The target, a ferritin-like domain-containing protein: MNTQKISDRMKQSPLHQLFVEEIQDIYWAEKHLLKALPKMAEAATSTELRKAFEDHLDITQIHVERLERVFASLDEKAETKTCEALKGLIREADEIIDDTEEGTMVRDCGLILAAQKVEHYEIATYGTLRTLAAIMGHKEAQELLQATLDEEHSADVELTQVAMSFVNEEAMSER

The starting binder, a nanobody of 113 residues: DVQLVESGGGLVQPGGSLRLSCAASESIFDIYIMAWYRQGPGEQRELVAVIFPAGRTKYADSVKGRFTISRDNAKNMVYLLMSNLRPEDTAVYYCNRKYGGPWGQGTQVTVSS

A model of the two together, with the target as the first chain:
Amino acid sequence: MNTQKISDRMKQSPLHQLFVEEIQDIYWAEKHLLKALPKMAEAATSTELRKAFEDHLDITQIHVERLERVFASLDEKAETKTCEALKGLIREADEIIDDTEEGTMVRDCGLILAAQKVEHYEIATYGTLRTLAAIMGHKEAQELLQATLDEEHSADVELTQVAMSFVNEEAMSER
Amino acid sequence: DVQLVESGGGLVQPGGSLRLSCAASESIFDIYIMAWYRQGPGEQRELVAVIFPAGRTKYADSVKGRFTISRDNAKNMVYLLMSNLRPEDTAVYYCNRKYGGPWGQGTQVTVSS
């Protein structure tokens, strides 16, 4: 079956245009996460959390590369569109670092909160985009987006596990 | 939904070598980060090695320098070459996507004299 060319009629459809704009939005977000994750890893107190951020940095590089393949599969340029939601979430993560003491588990609790907000934003975004790709018959885009969606779900579960493994209890004992 | 079948385990003496294989039922390796895990008796499953779509690798400290992960995307295969095996490497070894997927049966590796 032939899956490569996007018709001129499809490219003019409002749904396809929305889809491309939202891909541009999440592309901006993923690229900016590449900058934010090292800072969060450096700020983390616990070894478990730092490793989680470092592992997620590696995965985020793959998510960026998959989005570039998504653009190519649609015959679209790989361009960004500022993601105001992620920009705000990154600012909130920076505020947690500024407002907590280095070396505390309270900081780690705040960083987990900020990171899980990002994961749920990405889960919502990739879930919708995967579904739109399926509806429009963008099969390669659908598969690429599904792979990233699954990985964002797993990252969220991992952060919950780190939070439950004594980080929150240790933060409670800090005065 | 990818099914993964591990093979190549067995009994080896300390210092020996073994090559594990992981075959996928469908051609999806080229978009996934793949990994080998292991689980010893009464232990939690632990990450052993990771391989990225383009071939970059990472290893647990306990196996670094002794184990090599590789992939053949054309054949939908992931491999783990284990050398200089130690008794503490005894475990059931599993192949999976780094993030998610159901676990297979695994393949038993036993290192003893």
């Amino acid at each position: 079956m032939n899956t490569q060319k996007i018709s001129d009629r499809m490219k003019q459809s409002p749904l396809h245009q929305l889809f491309v704009e939202e891909i541009q939005d999440i592309y901006w977000a993923e690229k900016h996460l590449l900058k934010a994750l090292p800072k969060m890893a450096e700020a983390a107190t616990s070894t478990e959390l730092r490793k989680a951020f470092e592992d997620h940095l590696d995965i985020t590089q793959i998510h960026v590369e998959r989005l570039e393949r998504v653009f190519a599969s649609l015959d679209e340029k790989a361009e960004t569109k500022t993601c105001e939601a992620l920009k705000g979430l990154i600012r909130e993560a920076d505020e947690i670092i500024d407002d907590t003491e280095e070396g505390t588990m309270v900081r780690d609790c705040g960083l987990i909160l900020a990171a899980q907000k990002v994961e749920h934003y990405e889960i919502a975004t990739y879930g919708t985009l995967r579904t739109l790709a399926a509806i429009m018959g963008h099969k390669e885009a659908q598969e690429l987006l599904q792979a990233t969606l699954d990985e964002e779900h797993s990252a969220d579960v991992e952060l919950t596990q780190v939070a439950m493994s004594f980080v929150n209890e240790e933060a409670m004992s800090e005065r | 939904d990818v099914q993964l079948v591990e093979s190549g385990g067995g009994l080896v003496q300390p210092g020996g070598s073994l090559r594990l294989s992981c075959a996928a039922s469908e051609s999806i390796f080229d978009i996934y980060i793949m990994a080998w895990y292991r689980q010893g008796p009464g232990e939690q499953r632990e990450l052993v090695a990771v391989i990225f779509p383009a071939g970059r690798t990472k290893y647990a400290d306990s196996v670094k320098g002794r184990f090599t992960i590789s992939r053949d995307n054309a054949k939908n295969m992931v491999y783990l070459l284990m050398s200089n095996l130690r008794p503490e490497d005894t475990a059931v070894y599993y192949c999976n996507r780094k993030y998610g997927g159901p676990w297979g049966q695994g393949t038993q590796v036993t290192v003893s004299s």

The site lies on the target's helices. Hydrophobic I59, I62, L144 and A147 sit among many acidic residues, including D55, D58, E65, E143 and D150, while R66 and R69 supply positive charge. The nanobody meets this surface with its three loops, CDR1, CDR2 and CDR3. Numbering is sequential along each chain and follows no antibody scheme.

All structures and binding outcomes here come from computation, and none has been measured. Each step edits the running best, initially the starting binder, and is compared with it.

## Step 1: R56→G

True or false: R56→G, in CDR2, strengthens predicted binding? False; it gets weaker. The arginine forms a salt bridge with target D58, and with glycine the binder can no longer be placed with confidence. Removing the side chain may cost a useful contact or loosen the loop. The edit is dropped.

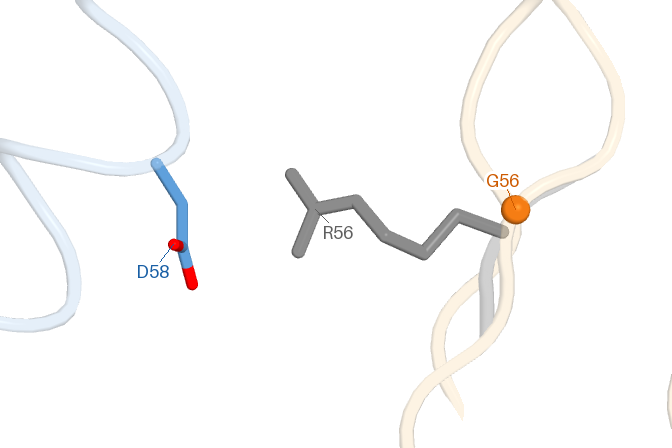
R56→G beside target D58, with the old side chain in gray, the new in orange and the target in blue. Only one of the repeated predictions is pictured each time, with dashes for its possible hydrogen bonds; a bond that most other predictions lack is treated as absent in the text.

## Step 2: F52→W

With F52→W, also in CDR2, does the binder become less sticky toward the target? Yes, it is predicted to be less sticky. Phenylalanine rests against target D58 and I62, whereas the tryptophan variant has no reliable modelled position. The larger ring may not fit there, and F52 stays.

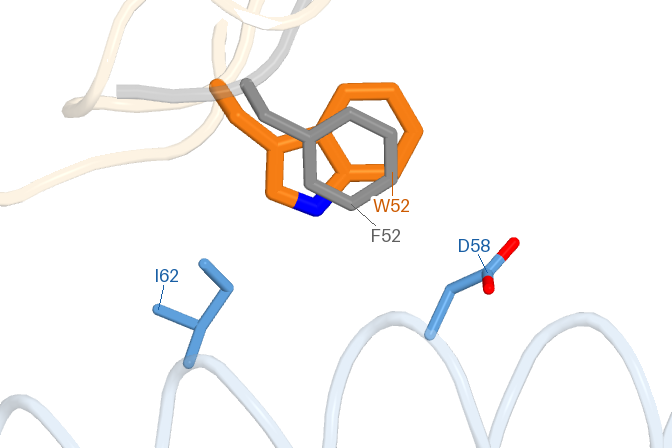
F52→W with target D58 and I62.

## Step 3: I28→Y and Y99→V

How would I28→Y in CDR1, together with Y99→V in CDR3, change engagement with the target? The pair strengthens modelled engagement and gives a new running best.

Binder I28 has no lasting contact, but tyrosine reaches target E140 and E143, a polar patch that plausibly suits a ring bearing a hydroxyl. Binder Y99 lies against target I59, E151 and S154, of which valine keeps only E151. The salt bridge from binder R97 to target D150 also goes. Since the edits arrive together, neither can take the credit alone.

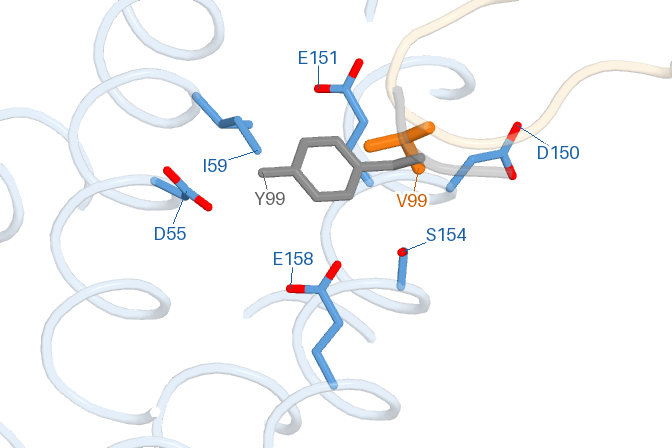
Y99→V among target residues including I59, D150, E151 and S154.

## Step 4: K98→Y

True or false: K98→Y, in CDR3, strengthens predicted binding? True, it improves, and the edit is carried forward. The lysine has no steady partner, while tyrosine makes a hydrogen bond to target D55. The gain could come from that bond or simply from removing a poorly placed lysine.

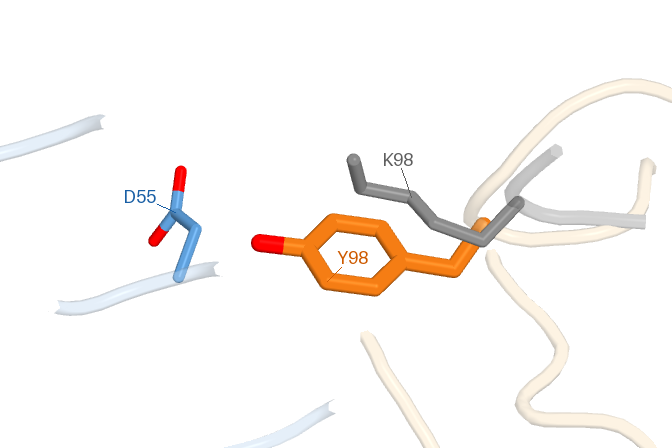
K98→Y with target D55.

## Step 5: A54→K

Does A54→K, in CDR2, make the binder less sticky? No, it is predicted to be stickier, and K54 joins the running best.

Alanine makes no consistent contact, and lysine only grazes target E65, though its positive charge may suit the acidic surroundings. Elsewhere, binder I31 gains contact with target E143, binder K58 forms a salt bridge with target D55, and binder V99 trades a contact with target I59 for one with S154. Binder Y98 loses its hydrogen bond, so the improvement is hard to pin on one interaction.

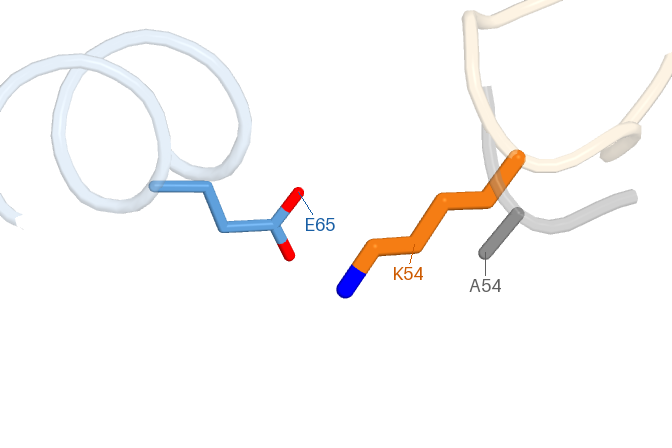
A54→K with target E65.

## Step 6: D30→K

How would D30→K, in CDR1, change engagement? It greatly weakens predicted engagement, so D30 stays. Aspartate forms a salt bridge with target R69, and with lysine no dependable arrangement of the complex emerges. The likely reason is that two positive charges now face each other: even a mostly acidic site has basic patches.

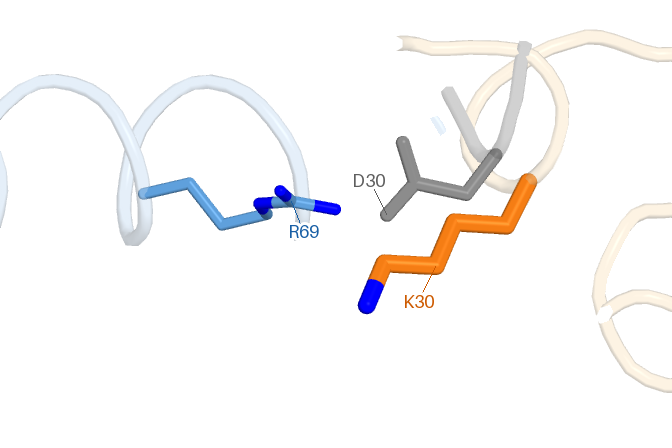
D30→K with target R69.

## Step 7: P53→K

True or false: P53→K, in CDR2, strengthens computed binding? False; it gets far weaker, and the edit is discarded. Proline sits against target I62, while the lysine variant's placement is uncertain. A charged, flexible side chain is probably a poor partner for isoleucine, and the loop may also depend on proline's rigidity.

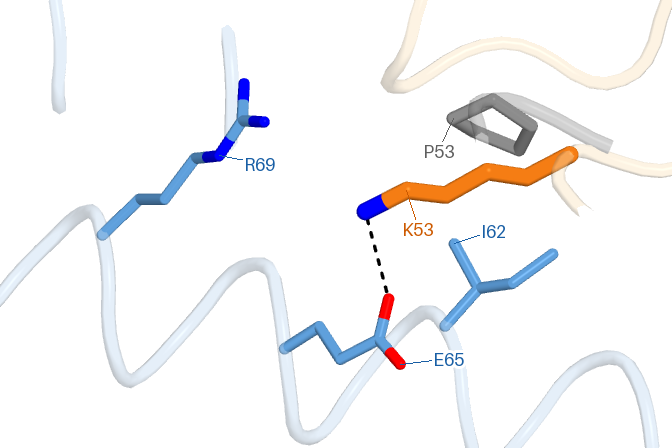
P53→K with target I62, E65 and R69.

## Step 8: I31→E

With I31→E, in CDR1, does the binder become less sticky? Yes, far less sticky in the prediction, and I31 is retained.

Isoleucine touches target E143, L144 and A147, and its backbone hydrogen-bonds to target R66. Glutamate keeps that bond and the L144 contact, loses the other two, leans on target R69 and forms salt bridges with both arginines. Binder K54 also gains a bridge to target E65, while binder Y98 leaves target I59. The new bridges apparently cannot repay the cost of putting a charge into a partly hydrophobic spot near acidic E143.

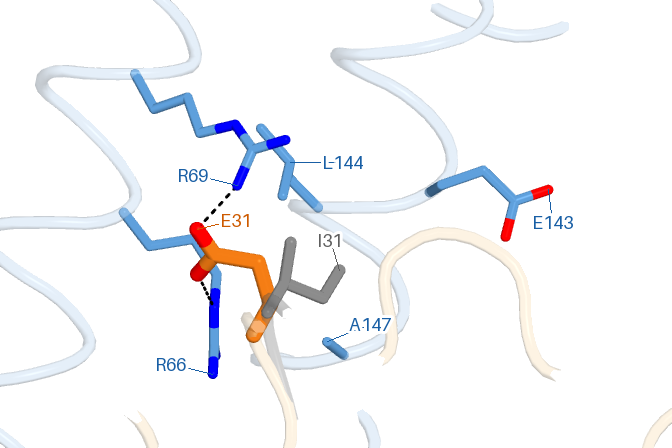
I31→E with target R66, R69, E143, L144 and A147.

## Step 9: R56→M

What would R56→M, in CDR2, do to engagement? It strengthens modelled engagement, and this variant becomes the running best.

Arginine's salt bridge to target D58 gives way to methionine packing against the same residue. Binder K58 now packs against it too, and binder K54 gains a salt bridge with target E65. Set beside the glycine result, this suggests that position 56 benefits from a side chain that reaches the target, with no need for a charge.

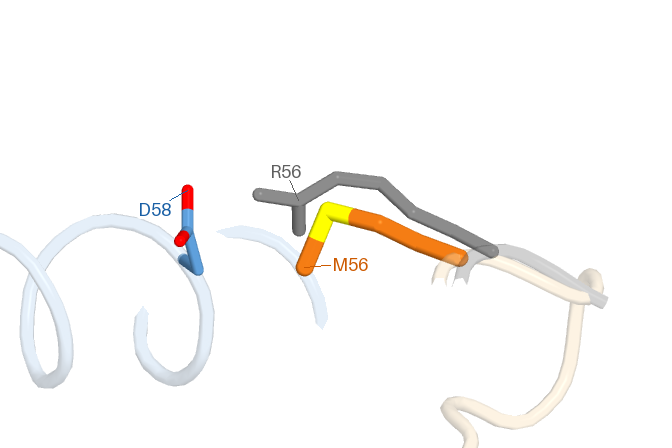
R56→M with target D58.

## Step 10: Y98→S

True or false: Y98→S, in CDR3, strengthens predicted binding? False; it is essentially unchanged, and the running best keeps Y98.

Tyrosine by now lies against target I59, while serine finds no regular partner. Binder K58 loses its packing against target D58, and binder E26 comes near the like-charged target E143. The ring seems dispensable, so step 4 may owe more to losing lysine than to gaining tyrosine.

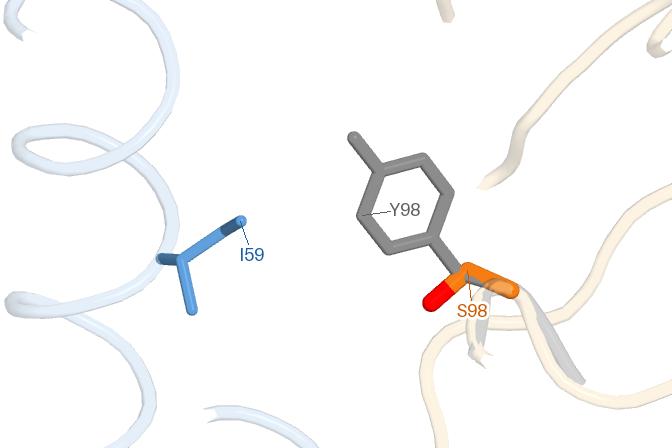
Y98→S with target I59.

## Step 11: K54→Y and Y98→V

With K54→Y in CDR2 and Y98→V in CDR3, is the binder less sticky? Yes, it is computed to be much less sticky, and neither edit is kept.

Tyrosine at 54 still touches target E65 but cannot make lysine's salt bridge. Valine at 98 loses the contact with target I59. The bridge from binder R97 to target D150, which the running best has regained, disappears too. Lost charge pairing is a plausible cause, but the two edits cannot be separated.

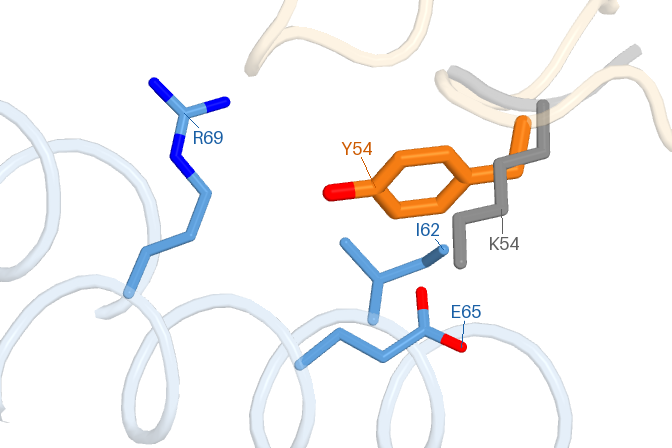
K54→Y with target I62, E65 and R69.

## Step 12: Y98→K and V99→K

How would two CDR3 edits, Y98→K and V99→K, change engagement? They sharply weaken predicted engagement, and both are dropped.

Where tyrosine rests on target I59, lysine at 98 merely brushes I59 and E151. Valine at 99 fits against target D150, E151 and S154; lysine keeps the D150 packing, adding a salt bridge there and a backbone hydrogen bond to S154. Binder K54 loses its packing against target E65. Crowding positive charges beside binder R97 may outweigh the new bonds, though each edit's share is unknown.

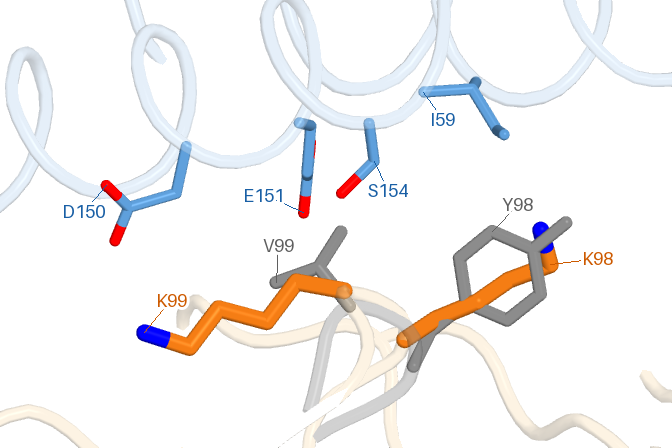
Y98→K and V99→K with target I59, D150, E151 and S154.

## Step 13: F52→H

True or false: F52→H, in CDR2, strengthens modelled binding? False; it stays about the same, and F52 remains.

Histidine keeps phenylalanine's contacts with target D58 and I62 but misses I59. Binder K58 and Y98 lose packing contacts, and binder R97 loses its salt bridge. The contacts do not explain why this costs so little, but comparison with tryptophan suggests that a single ring suits the space.

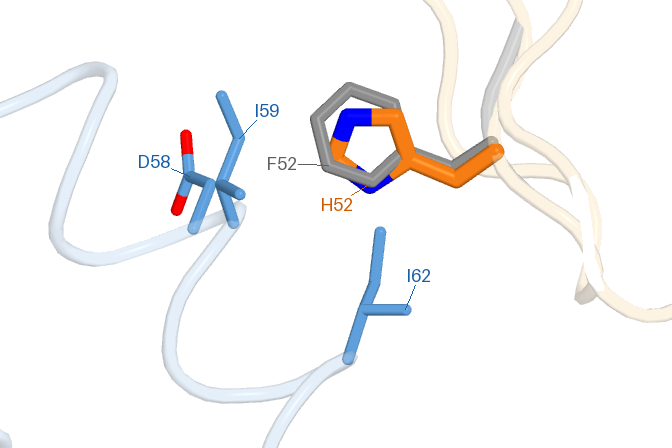
F52→H with target D58, I59 and I62.

## Step 14: I31→V

Does I31→V, in CDR1, leave the binder less sticky? Yes, it is predicted to be less sticky, so the edit is set aside.

Valine preserves the backbone bond to target R66 and the contact with L144, but touches R69 in place of E143. Binder E26 approaches the negative target E143, and binder K58 stops packing against target D58. Isoleucine's extra carbon probably fills this spot better.

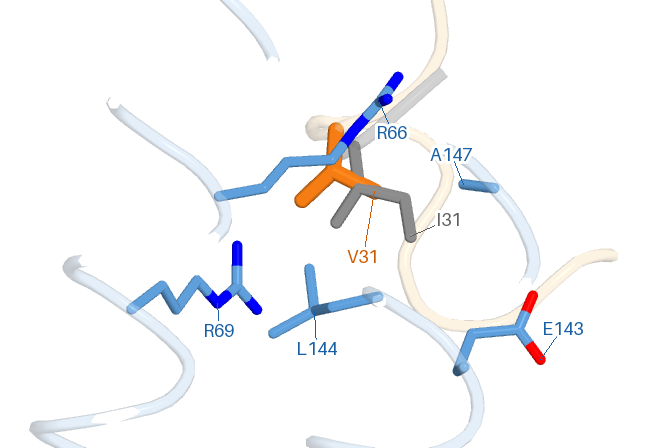
I31→V with target R66, R69, E143, L144 and A147.

## Step 15: Y28→R

How would Y28→R, in CDR1, change engagement? It weakens computed engagement, and Y28 stays. Tyrosine lies along target E140 and E143. Arginine forms a salt bridge with E143 but also comes close to the positive target R69. That repulsion and the lost packing may outweigh the bridge.

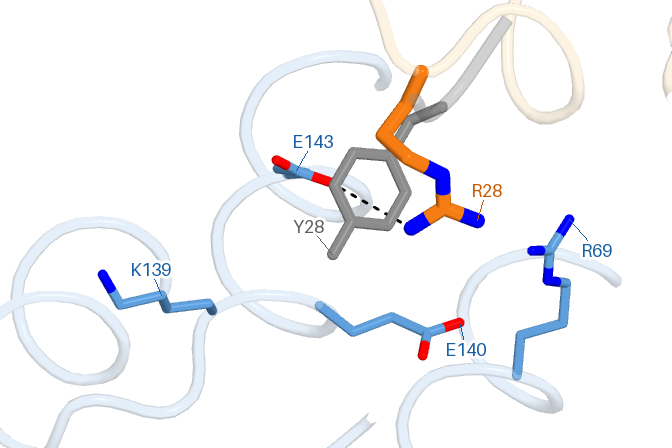
Y28→R with target R69, K139, E140 and E143.

## What the target wants

The best design overall carries I28→Y, A54→K, R56→M, K98→Y and Y99→V. It is predicted to bind far better than the start, with a confidently modelled interface.

Its sequence: DVQLVESGGGLVQPGGSLRLSCAASESYFDIYIMAWYRQGPGEQRELVAVIFPKGMTKYADSVKGRFTISRDNAKNMVYLLMSNLRPEDTAVYYCNRYVGGPWGQGTQVTVSS

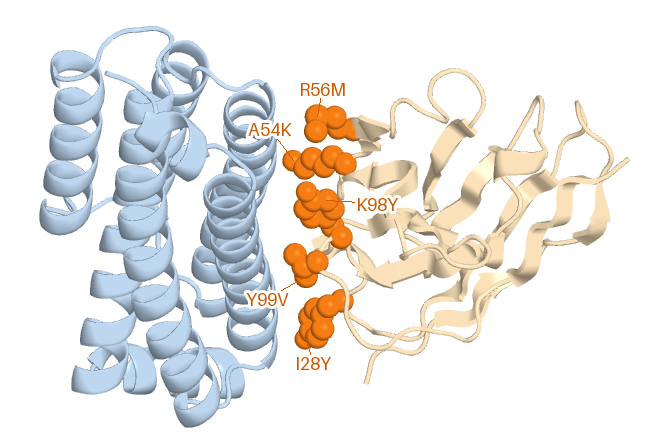
The whole final complex, with the target in pale blue, the binder in pale orange and the side chains that differ from the start as orange spheres.

In CDR1, the predictions favor an acidic D30 opposite target R69 and a hydrophobic I31 against target L144, its backbone bonded to target R66. Tyrosine is preferred to arginine at 28. Binder Y32 and I33 also touch the target, though neither is tested.

In CDR2, they favor a single ring at 52 and proline at 53 over target I62, lysine at 54 beside target E65, and methionine at 56 against target D58. Binder K58 pairs with target D55 and D58. In CDR3, R97 pairs with target D150, and uncharged residues are favored after it: tyrosine or serine at 98, and valine at 99, although that position is only ever edited alongside another.

The predictions argue against lysine at 30 or 53, a charged or shorter side chain at 31, tryptophan at 52, glycine at 56, tyrosine at 54 combined with valine at 98, and paired lysines at 98 and 99. Although this site is largely acidic, they reward charge only where the immediate neighbors suit it, and an extra salt bridge is no guarantee of a better design.